The binder covered a mostly helical patch on a mobile element protein from Methanosarcinaceae, a surface where aromatic side chains lie beside positively charged ones.

The target sequence was: MDDSKEYQLYLEALDEENSAWKRRTAVKRLSEFKTEESLYYLNELIVDRYCIVPDWLKTIAREYYVCLCLEFL

The starting design, a 91-residue minibinder, was: MSRKELRKILQQAQDIQQDGDKVGLDDSLAIKFLDKNGKQIIKLMKKVLSKKEVEAHLKAISGAGSIIELFFLMMDVVTDVVDTVEARLAQ

Backbone model:
């Protein structure tokens, strides 16, 4: 079980019991770590292998993912 | 700023977060939230955050393309206020 701060923010974003602004804030804060783990978990939200991430949140994750990829260059 | 005033600001910001929980993605609820809380959020931001942080938030808010985006950007302000006040209280 991963206990990194990036993983905890990823879980907050996935938690449908969290309000919309909290889920969006979790994605934003995840991107702000600016680590390879941040990229990994943003990608996991976008891929959404279990079909549990709503489209509005995937859109947000995609935007942060692109921005973060550009910063790594 | 006194520790008593910091705790008051923290409570006000946390109450605003609780109100924000009710909005979801509903434009009408977001408008009601912003009508109720918008001025207080700006006031708290200016009391607590640095001038540079305030300018960055105001720039982001001015670029909002929808009511829901504006709501999320205002909640970013509230979260920064909470984080900053909590950090000061922990010192």
């Amino acid at each position: 079980m991963d206990d990194s701060k990036e993983y905890q923010l990823y879980l907050e974003a996935l938690d449908e019991e969290n309000s919309a602004w909290k889920r969006r804030t979790a994605v934003k804060r995840l991107s702000e770590f600016k680590t390879e783990e941040s990229l990994y978990y943003l990608n996991e939200l976008i891929v959404d292998r279990y079909c549990i991430v709503p489209d509005w949140l995937k859109t947000i994750a995609r935007e942060y993912y692109v921005c973060l990829c550009l910063e790594f260059l | 700023m006194s520790r008593k005033e910091l705790r008051k600001i923290l409570q006000q910001a946390q109450d605003i977060q609780q109100d924000g929980d009710k909005v979801g993605l509903d434009d009408s609820l977001a408008i009601k939230f912003l009508d109720k809380n918008g001025k207080q959020i700006i006031k708290l931001m200016k009391k607590v955050l640095s001038k540079k942080e305030v300018e960055a938030h105001l720039k982001a808010i001015s670029g909002a393309g929808s009511i829901i985006e504006l709501f999320f950007l205002m909640m970013d302000v509230v979260t920064d206020v909470v984080d900053t006040v909590e950090a000061r209280l922990a010192q």

Every structure and effect described here was computed, with effects derived by comparing predicted interfaces, and none was measured.

At the start, the binder's first and fourth helices met around target Trp21, with binder Gln17, Asp21, Phe71, Phe72 and Met75 all touching it. Binder Leu25 reached target Ala20 and Trp56 from a loop, while binder Asp76 formed a salt bridge with target Arg24 and lay against Lys28. Each step was compared with the reference, meaning the best design up to that point.

The first step, L70K, replaced a leucine in the binder's fourth helix that had no steady contact with the target. The predicted effect on binding was favorable, and the variant became the reference. The lysine made no steady contact either, so the contacts did not explain the gain.

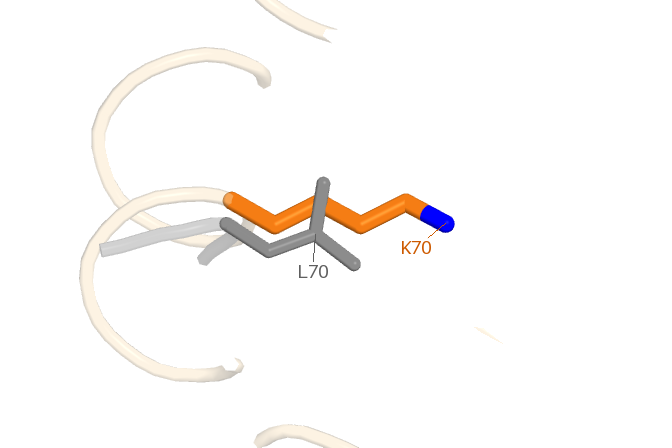
L70K, with no target residue near enough to draw; close-ups show the old side chain in gray, the new one in orange and target residues in blue. In every panel, a dashed line is a polar contact in that particular model; the discussion ignores those that don't recur across predictions.

D80E lengthened an acidic side chain on the same helix, where binder Asp80 formed a salt bridge with target Arg29. Predicted binding held steady, and the reference was kept. The glutamate had no lasting contact with the target, which suggested that this particular bridge was dispensable.

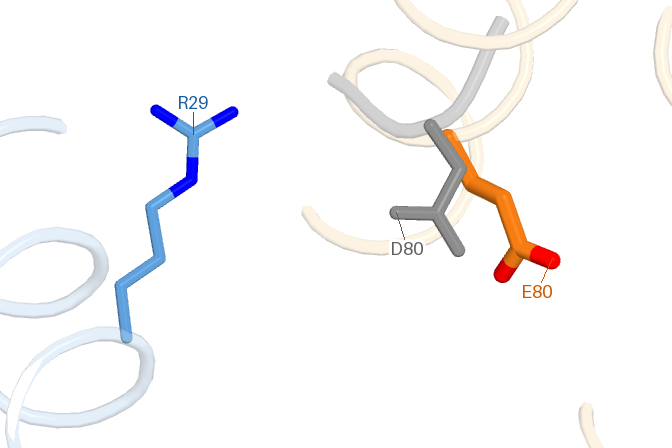
D80E beside target Arg29.

G20P+L25M changed binder Gly20, a first-helix residue that grazed target Trp21, and binder Leu25, which rested on target Ala20 and Trp56. Carrying both, the binder was predicted to interact far more weakly than the reference did. No reliable bound arrangement emerged. Proline lacks the backbone hydrogen that a helix needs and may have distorted this one, although the methionine could also have contributed.

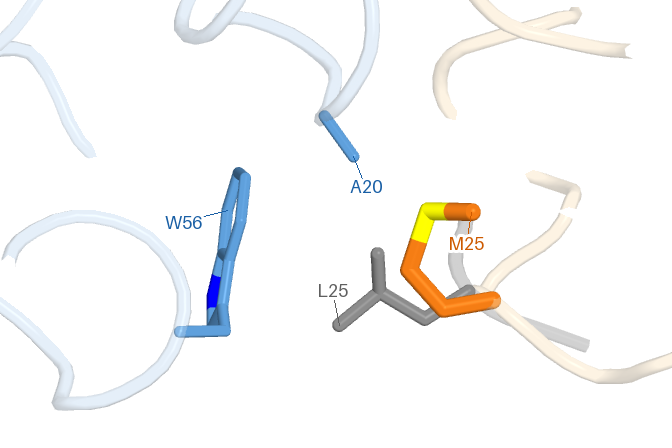
L25M laid onto the earlier design's pose, with target Ala20 and Trp56.

R7K exchanged one basic residue for another in the binder's first helix, where Arg7 made no regular contact with the target. This variant was expected to bind about the same and was not adopted. The lysine also stayed clear of the target and preserved the charge.

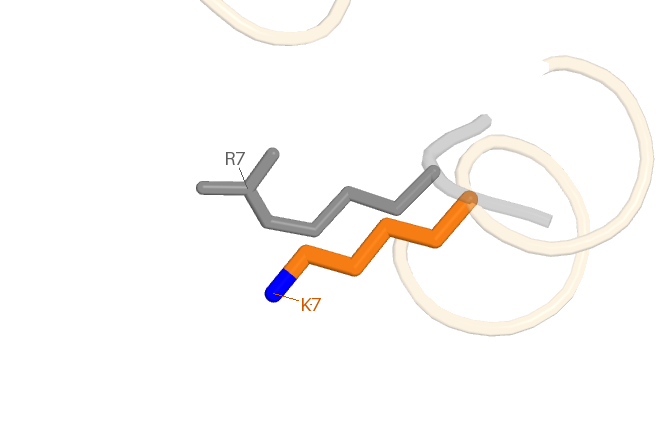
R7K, with no target residue close enough to be drawn.

D21V+F72V altered both contacting helices. Binder Asp21 hydrogen-bonded to target Ser19 and Trp21 and paired with Lys22. Binder Phe72 lay against target Ala20, Trp21 and Arg24, with a backbone hydrogen bond to the arginine. In short, the prediction was much worse binding, and the binder could not be placed with confidence. Valine offers neither a polar group nor a broad ring, so either loss might have been responsible.

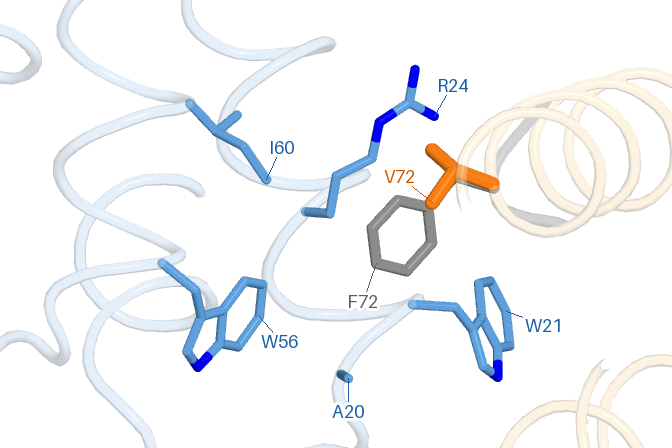
F72V laid onto the earlier design's pose, among target Ala20, Trp21, Arg24, Trp56 and Ile60.

D21A+M75V+T79N removed the polar side chain of binder Asp21 and changed two residues in the fourth helix. Binder Met75 packed against target Trp21, while binder Thr79 only brushed target Trp21, Thr25 and Arg29. The computed consequence for complex formation was a large loss, with no dependable pose. Losing hydrogen bonds and nonpolar cover around the tryptophan together was a plausible cause, but the three replacements could not be separated.

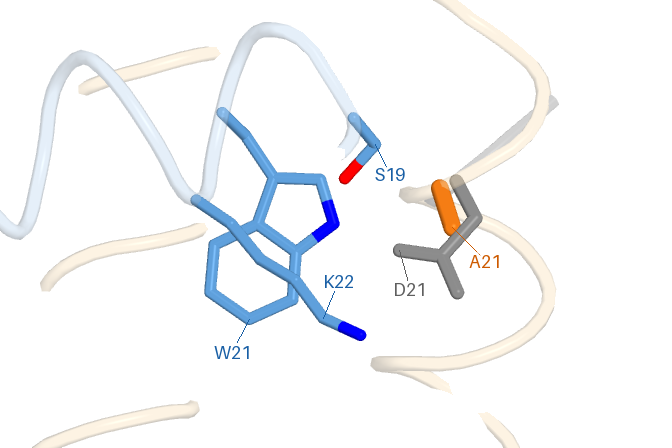
D21A laid onto the earlier design's pose, with target Ser19, Trp21 and Lys22.

G20A+E69D+T79V changed binder Gly20 and Thr79, both at the fringe of target Trp21, and binder Glu69, which had no steady target contact. The modelled effect on binding was favorable, and all three replacements entered the reference. Binder Ala20 now packed against target Trp21, and binder Val79 against target Trp21 and Thr25, while binder Asp69 remained uninvolved. Adding a methyl group at one position and exchanging a hydroxyl for a methyl at the other probably gave the tryptophan a snugger nonpolar surround. Alanine also favors helices more than glycine does, though no replacement could be credited alone.

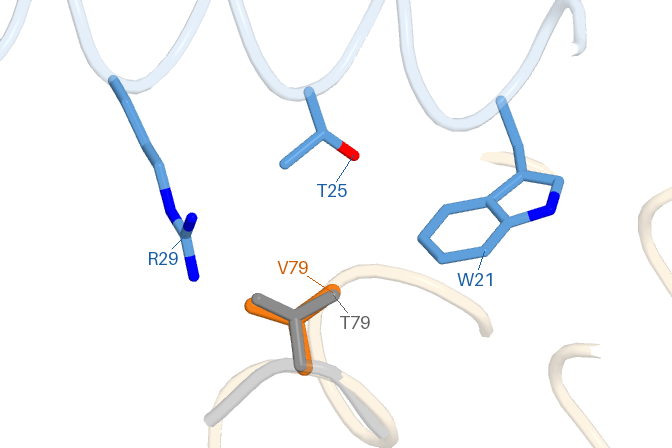
T79V with target Trp21, Thr25 and Arg29.

L25V+I31Q shortened the binder's loop leucine, which touched target Ala20 and Trp56, and replaced binder Ile31, a second-helix residue without steady target contact. Predicted binding improved over the reference, and both replacements were carried forward. Binder Val25 kept only the Trp56 contact, and binder Gln31 made none, but binder Phe72 now packed against target Trp56 as well. The smaller loop residue may have let the phenyl ring settle further in, although a contribution from the glutamine could not be excluded.

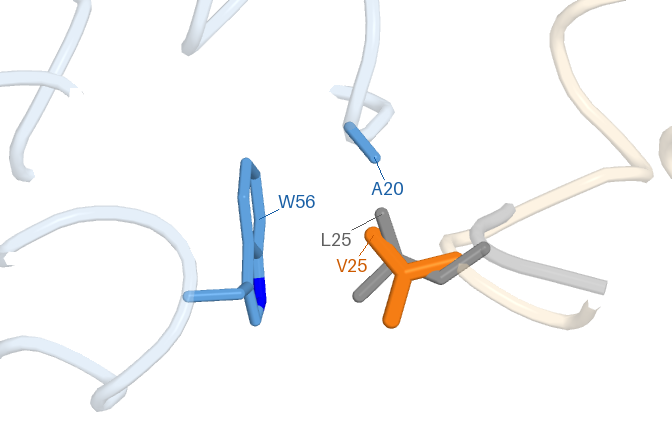
L25V with target Ala20 and Trp56.

Q17L+F72Y replaced binder Gln17, which leaned on target Trp21, and added a hydroxyl to binder Phe72, which by then touched target Ala20, Trp21, Arg24, Trp56 and Ile60. With this pair, the predicted interaction was far weaker than that of the reference. The leucine still met Trp21. The tyrosine retained Trp21 and Arg24, including the backbone hydrogen bond, but lost Ala20, Trp56 and Ile60. That pattern suggested a nonpolar recess ill suited to a hydroxyl, without clearing the leucine of a role.

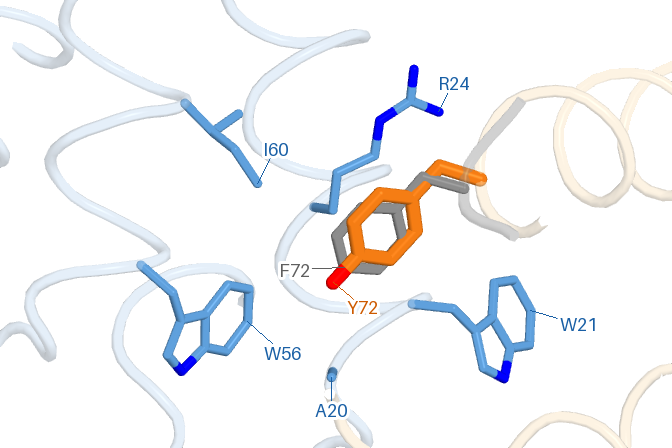
F72Y among target Ala20, Trp21, Arg24, Trp56 and Ile60.

D21N+V25L neutralized binder Asp21, still hydrogen-bonded to target Ser19 and Trp21, and restored leucine in place of binder Val25, next to target Trp56. This variant was expected to bind worse and was set aside. The asparagine kept the hydrogen bonds, the leucine regained target Ala20, and binder Val79 recovered a lapsed contact with target Thr25. However, binder Phe72 lost target Ile60. This fitted the idea that leucine hindered the phenyl ring, though removing a negative charge near target Lys22 might also have mattered.

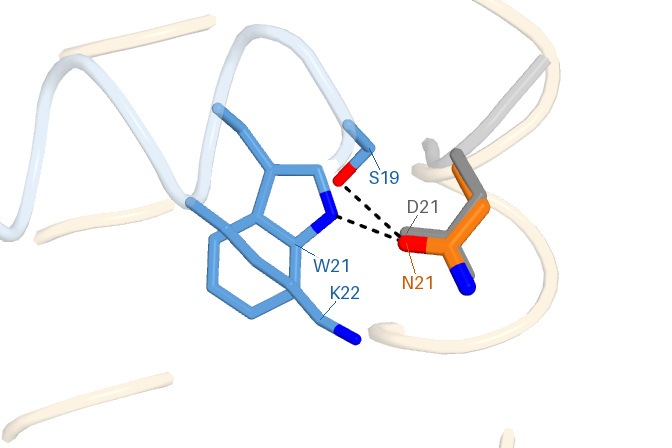
D21N with target Ser19, Trp21 and Lys22.

Q17M+L73F changed binder Gln17, against target Trp21, and binder Leu73, which just skimmed target Arg24. In brief, the prediction was essentially no change in binding, so the reference stood. Methionine packed on the tryptophan and the new phenylalanine scarcely reached the arginine, while binder Phe72 lost target Ala20. The glutamine's amide therefore seemed unnecessary when another long, flexible side chain took its place.

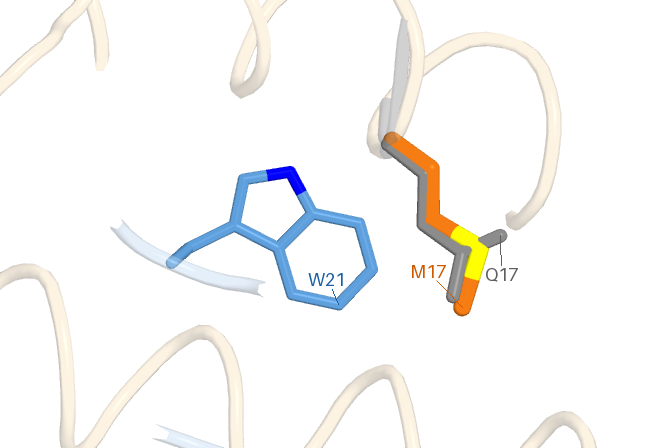
Q17M beside target Trp21.

F72I+D83Q removed the ring of binder Phe72 from its site between target Trp21 and Trp56, along with the charge of binder Asp83, which formed a salt bridge with target Arg29. The predicted consequence was a large loss in binding, and no trustworthy complex was obtained. A branched isoleucine probably could not fill the space of a flat ring, and the missing charge may have added to the cost.

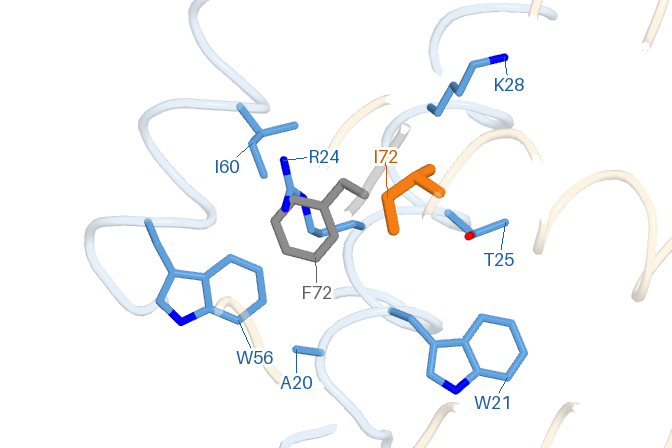
F72I laid onto the earlier design's pose, with target residues including Trp21, Arg24, Trp56 and Ile60.

L73I+M75W changed binder Leu73, on the margin of target Arg24, and enlarged binder Met75, which lay on target Trp21. The computed effect on binding was strongly unfavorable, and the binder's position became uncertain. A bulky, rigid indole may have crowded a space that suited flexible methionine, though the isoleucine was never tested alone.

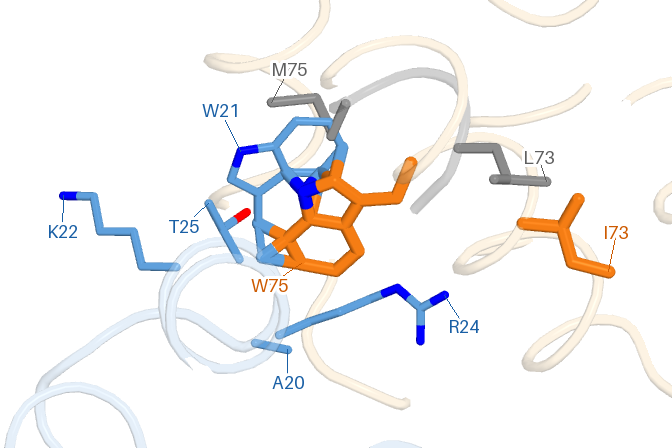
M75W and L73I laid onto the earlier design's pose, with target Ala20, Trp21, Lys22, Arg24 and Thr25.

Q17N+V25S+M75I replaced binder Gln17 and Met75, both against target Trp21, and binder Val25, against target Trp56. Predicted binding deteriorated sharply relative to the reference. Yet all three new residues kept their partners, the asparagine added a hydrogen bond to Trp21 involving the backbone, and binder Val79 picked up target Thr25. The contacts did not account for the loss, although shorter or more polar side chains might have covered the tryptophans less well.

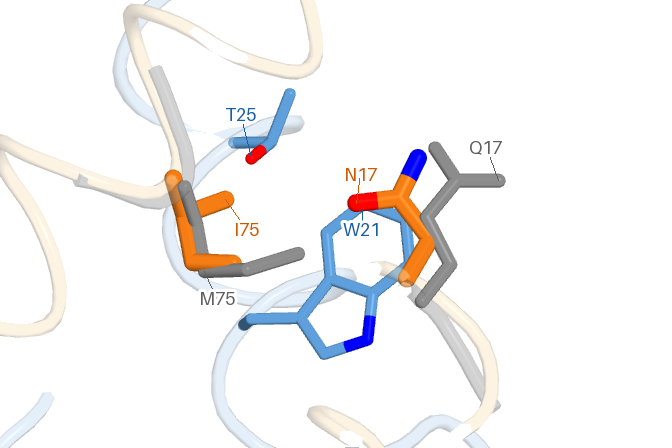
Q17N and M75I with target Trp21 and Thr25.

A20V enlarged binder Ala20, which sat against target Trp21. Carrying this one replacement, the binder was predicted to form a far weaker interaction than the reference. No convincing pose remained. Since glycine and alanine had both been accommodated, the space probably held a methyl group but not a branched side chain, and valine's lower helix preference may have compounded the problem.

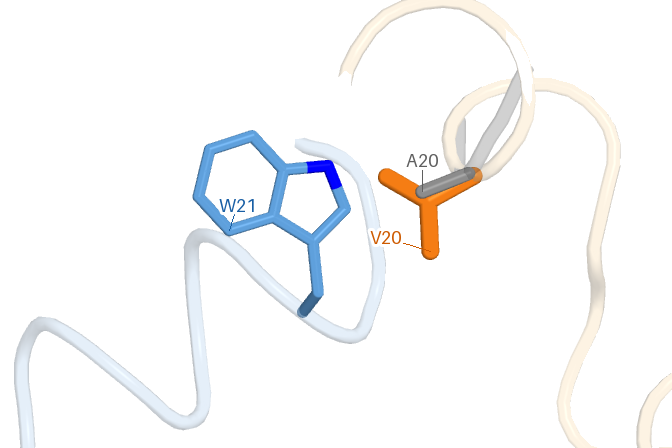
A20V laid onto the earlier design's pose, beside target Trp21.

F72L+L73P changed neighbors in the binder's fourth helix: Phe72, spanning target Trp21, Arg24, Trp56 and Ile60, and Leu73, which hardly touched Arg24. This variant was expected to bind much worse, and it found no well-defined place on the target. The smaller leucine, a proline disrupting the helix, or both could have been the cause.

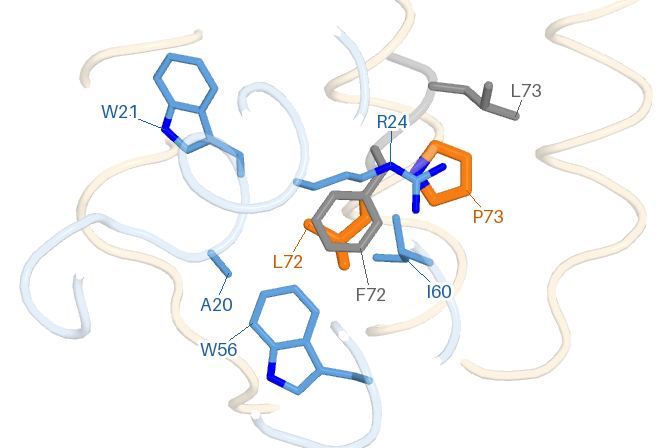
F72L and L73P laid onto the earlier design's pose, with target Ala20, Trp21, Arg24, Trp56 and Ile60.

F72A cut binder Phe72 back to a methyl group, removing the ring that touched target Ala20, Trp21, Arg24, Trp56 and Ile60. The verdict was much worse predicted binding. The alanine kept only its packing and backbone hydrogen bond with Arg24. Because nothing else was replaced, this step gave the clearest evidence that the phenyl ring anchored the modelled interface.

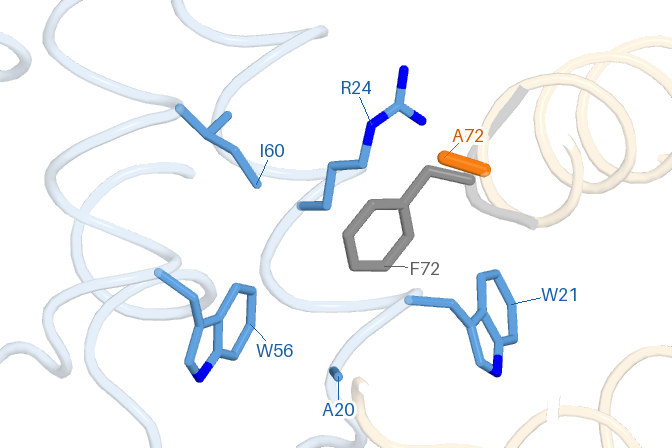
F72A among target Ala20, Trp21, Arg24, Trp56 and Ile60.

The best design overall was the reference reached at the eighth step, carrying G20A+L25V+I31Q+E69D+L70K+T79V. It had a confidently modelled interface and was predicted to bind far better than the starting design.

Its sequence was: MSRKELRKILQQAQDIQQDADKVGVDDSLAQKFLDKNGKQIIKLMKKVLSKKEVEAHLKAISGAGSIIDKFFLMMDVVVDVVDTVEARLAQ

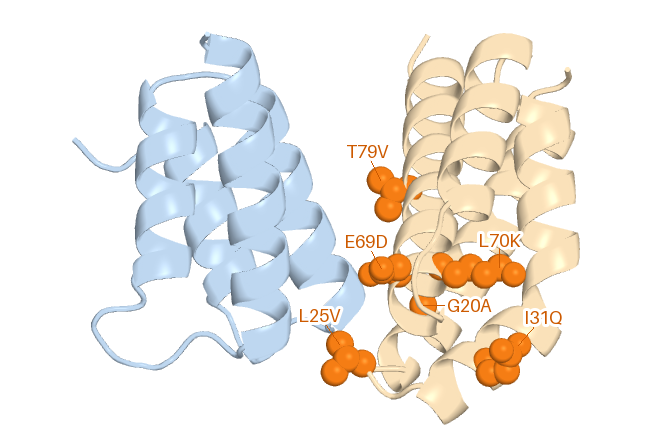
The whole final complex, with the target in pale blue, the binder in pale orange and side chains that differ from the start as orange spheres.

The predictions favored a binder that enclosed target Trp21 and reached the nonpolar site at Trp56 and Ile60. Phenylalanine at binder position 72 did both, and every variant that replaced it fared far worse. Around the target's Trp21, the favored binder residues were alanine at 20, methionine at 75, valine at 79 and glutamine or methionine at 17, alongside the untested Phe71. Valine was the preferred loop residue at binder position 25, next to target Trp56. Most of these preferences came from combined replacements and were correspondingly less certain.

On the polar side, the favored design kept binder Asp21 hydrogen-bonded to target Ser19 and Trp21. It also paired binder Asp76 and Asp83 with target Arg24 and Arg29, although neither bridge was tested alone. The predictions argued most directly against shrinking binder Phe72 or branching at binder position 20. More tentatively, they argued against a hydroxyl on the ring at 72, bulky or branched residues at 75, loss of the acid at 21, and proline in either contacting helix.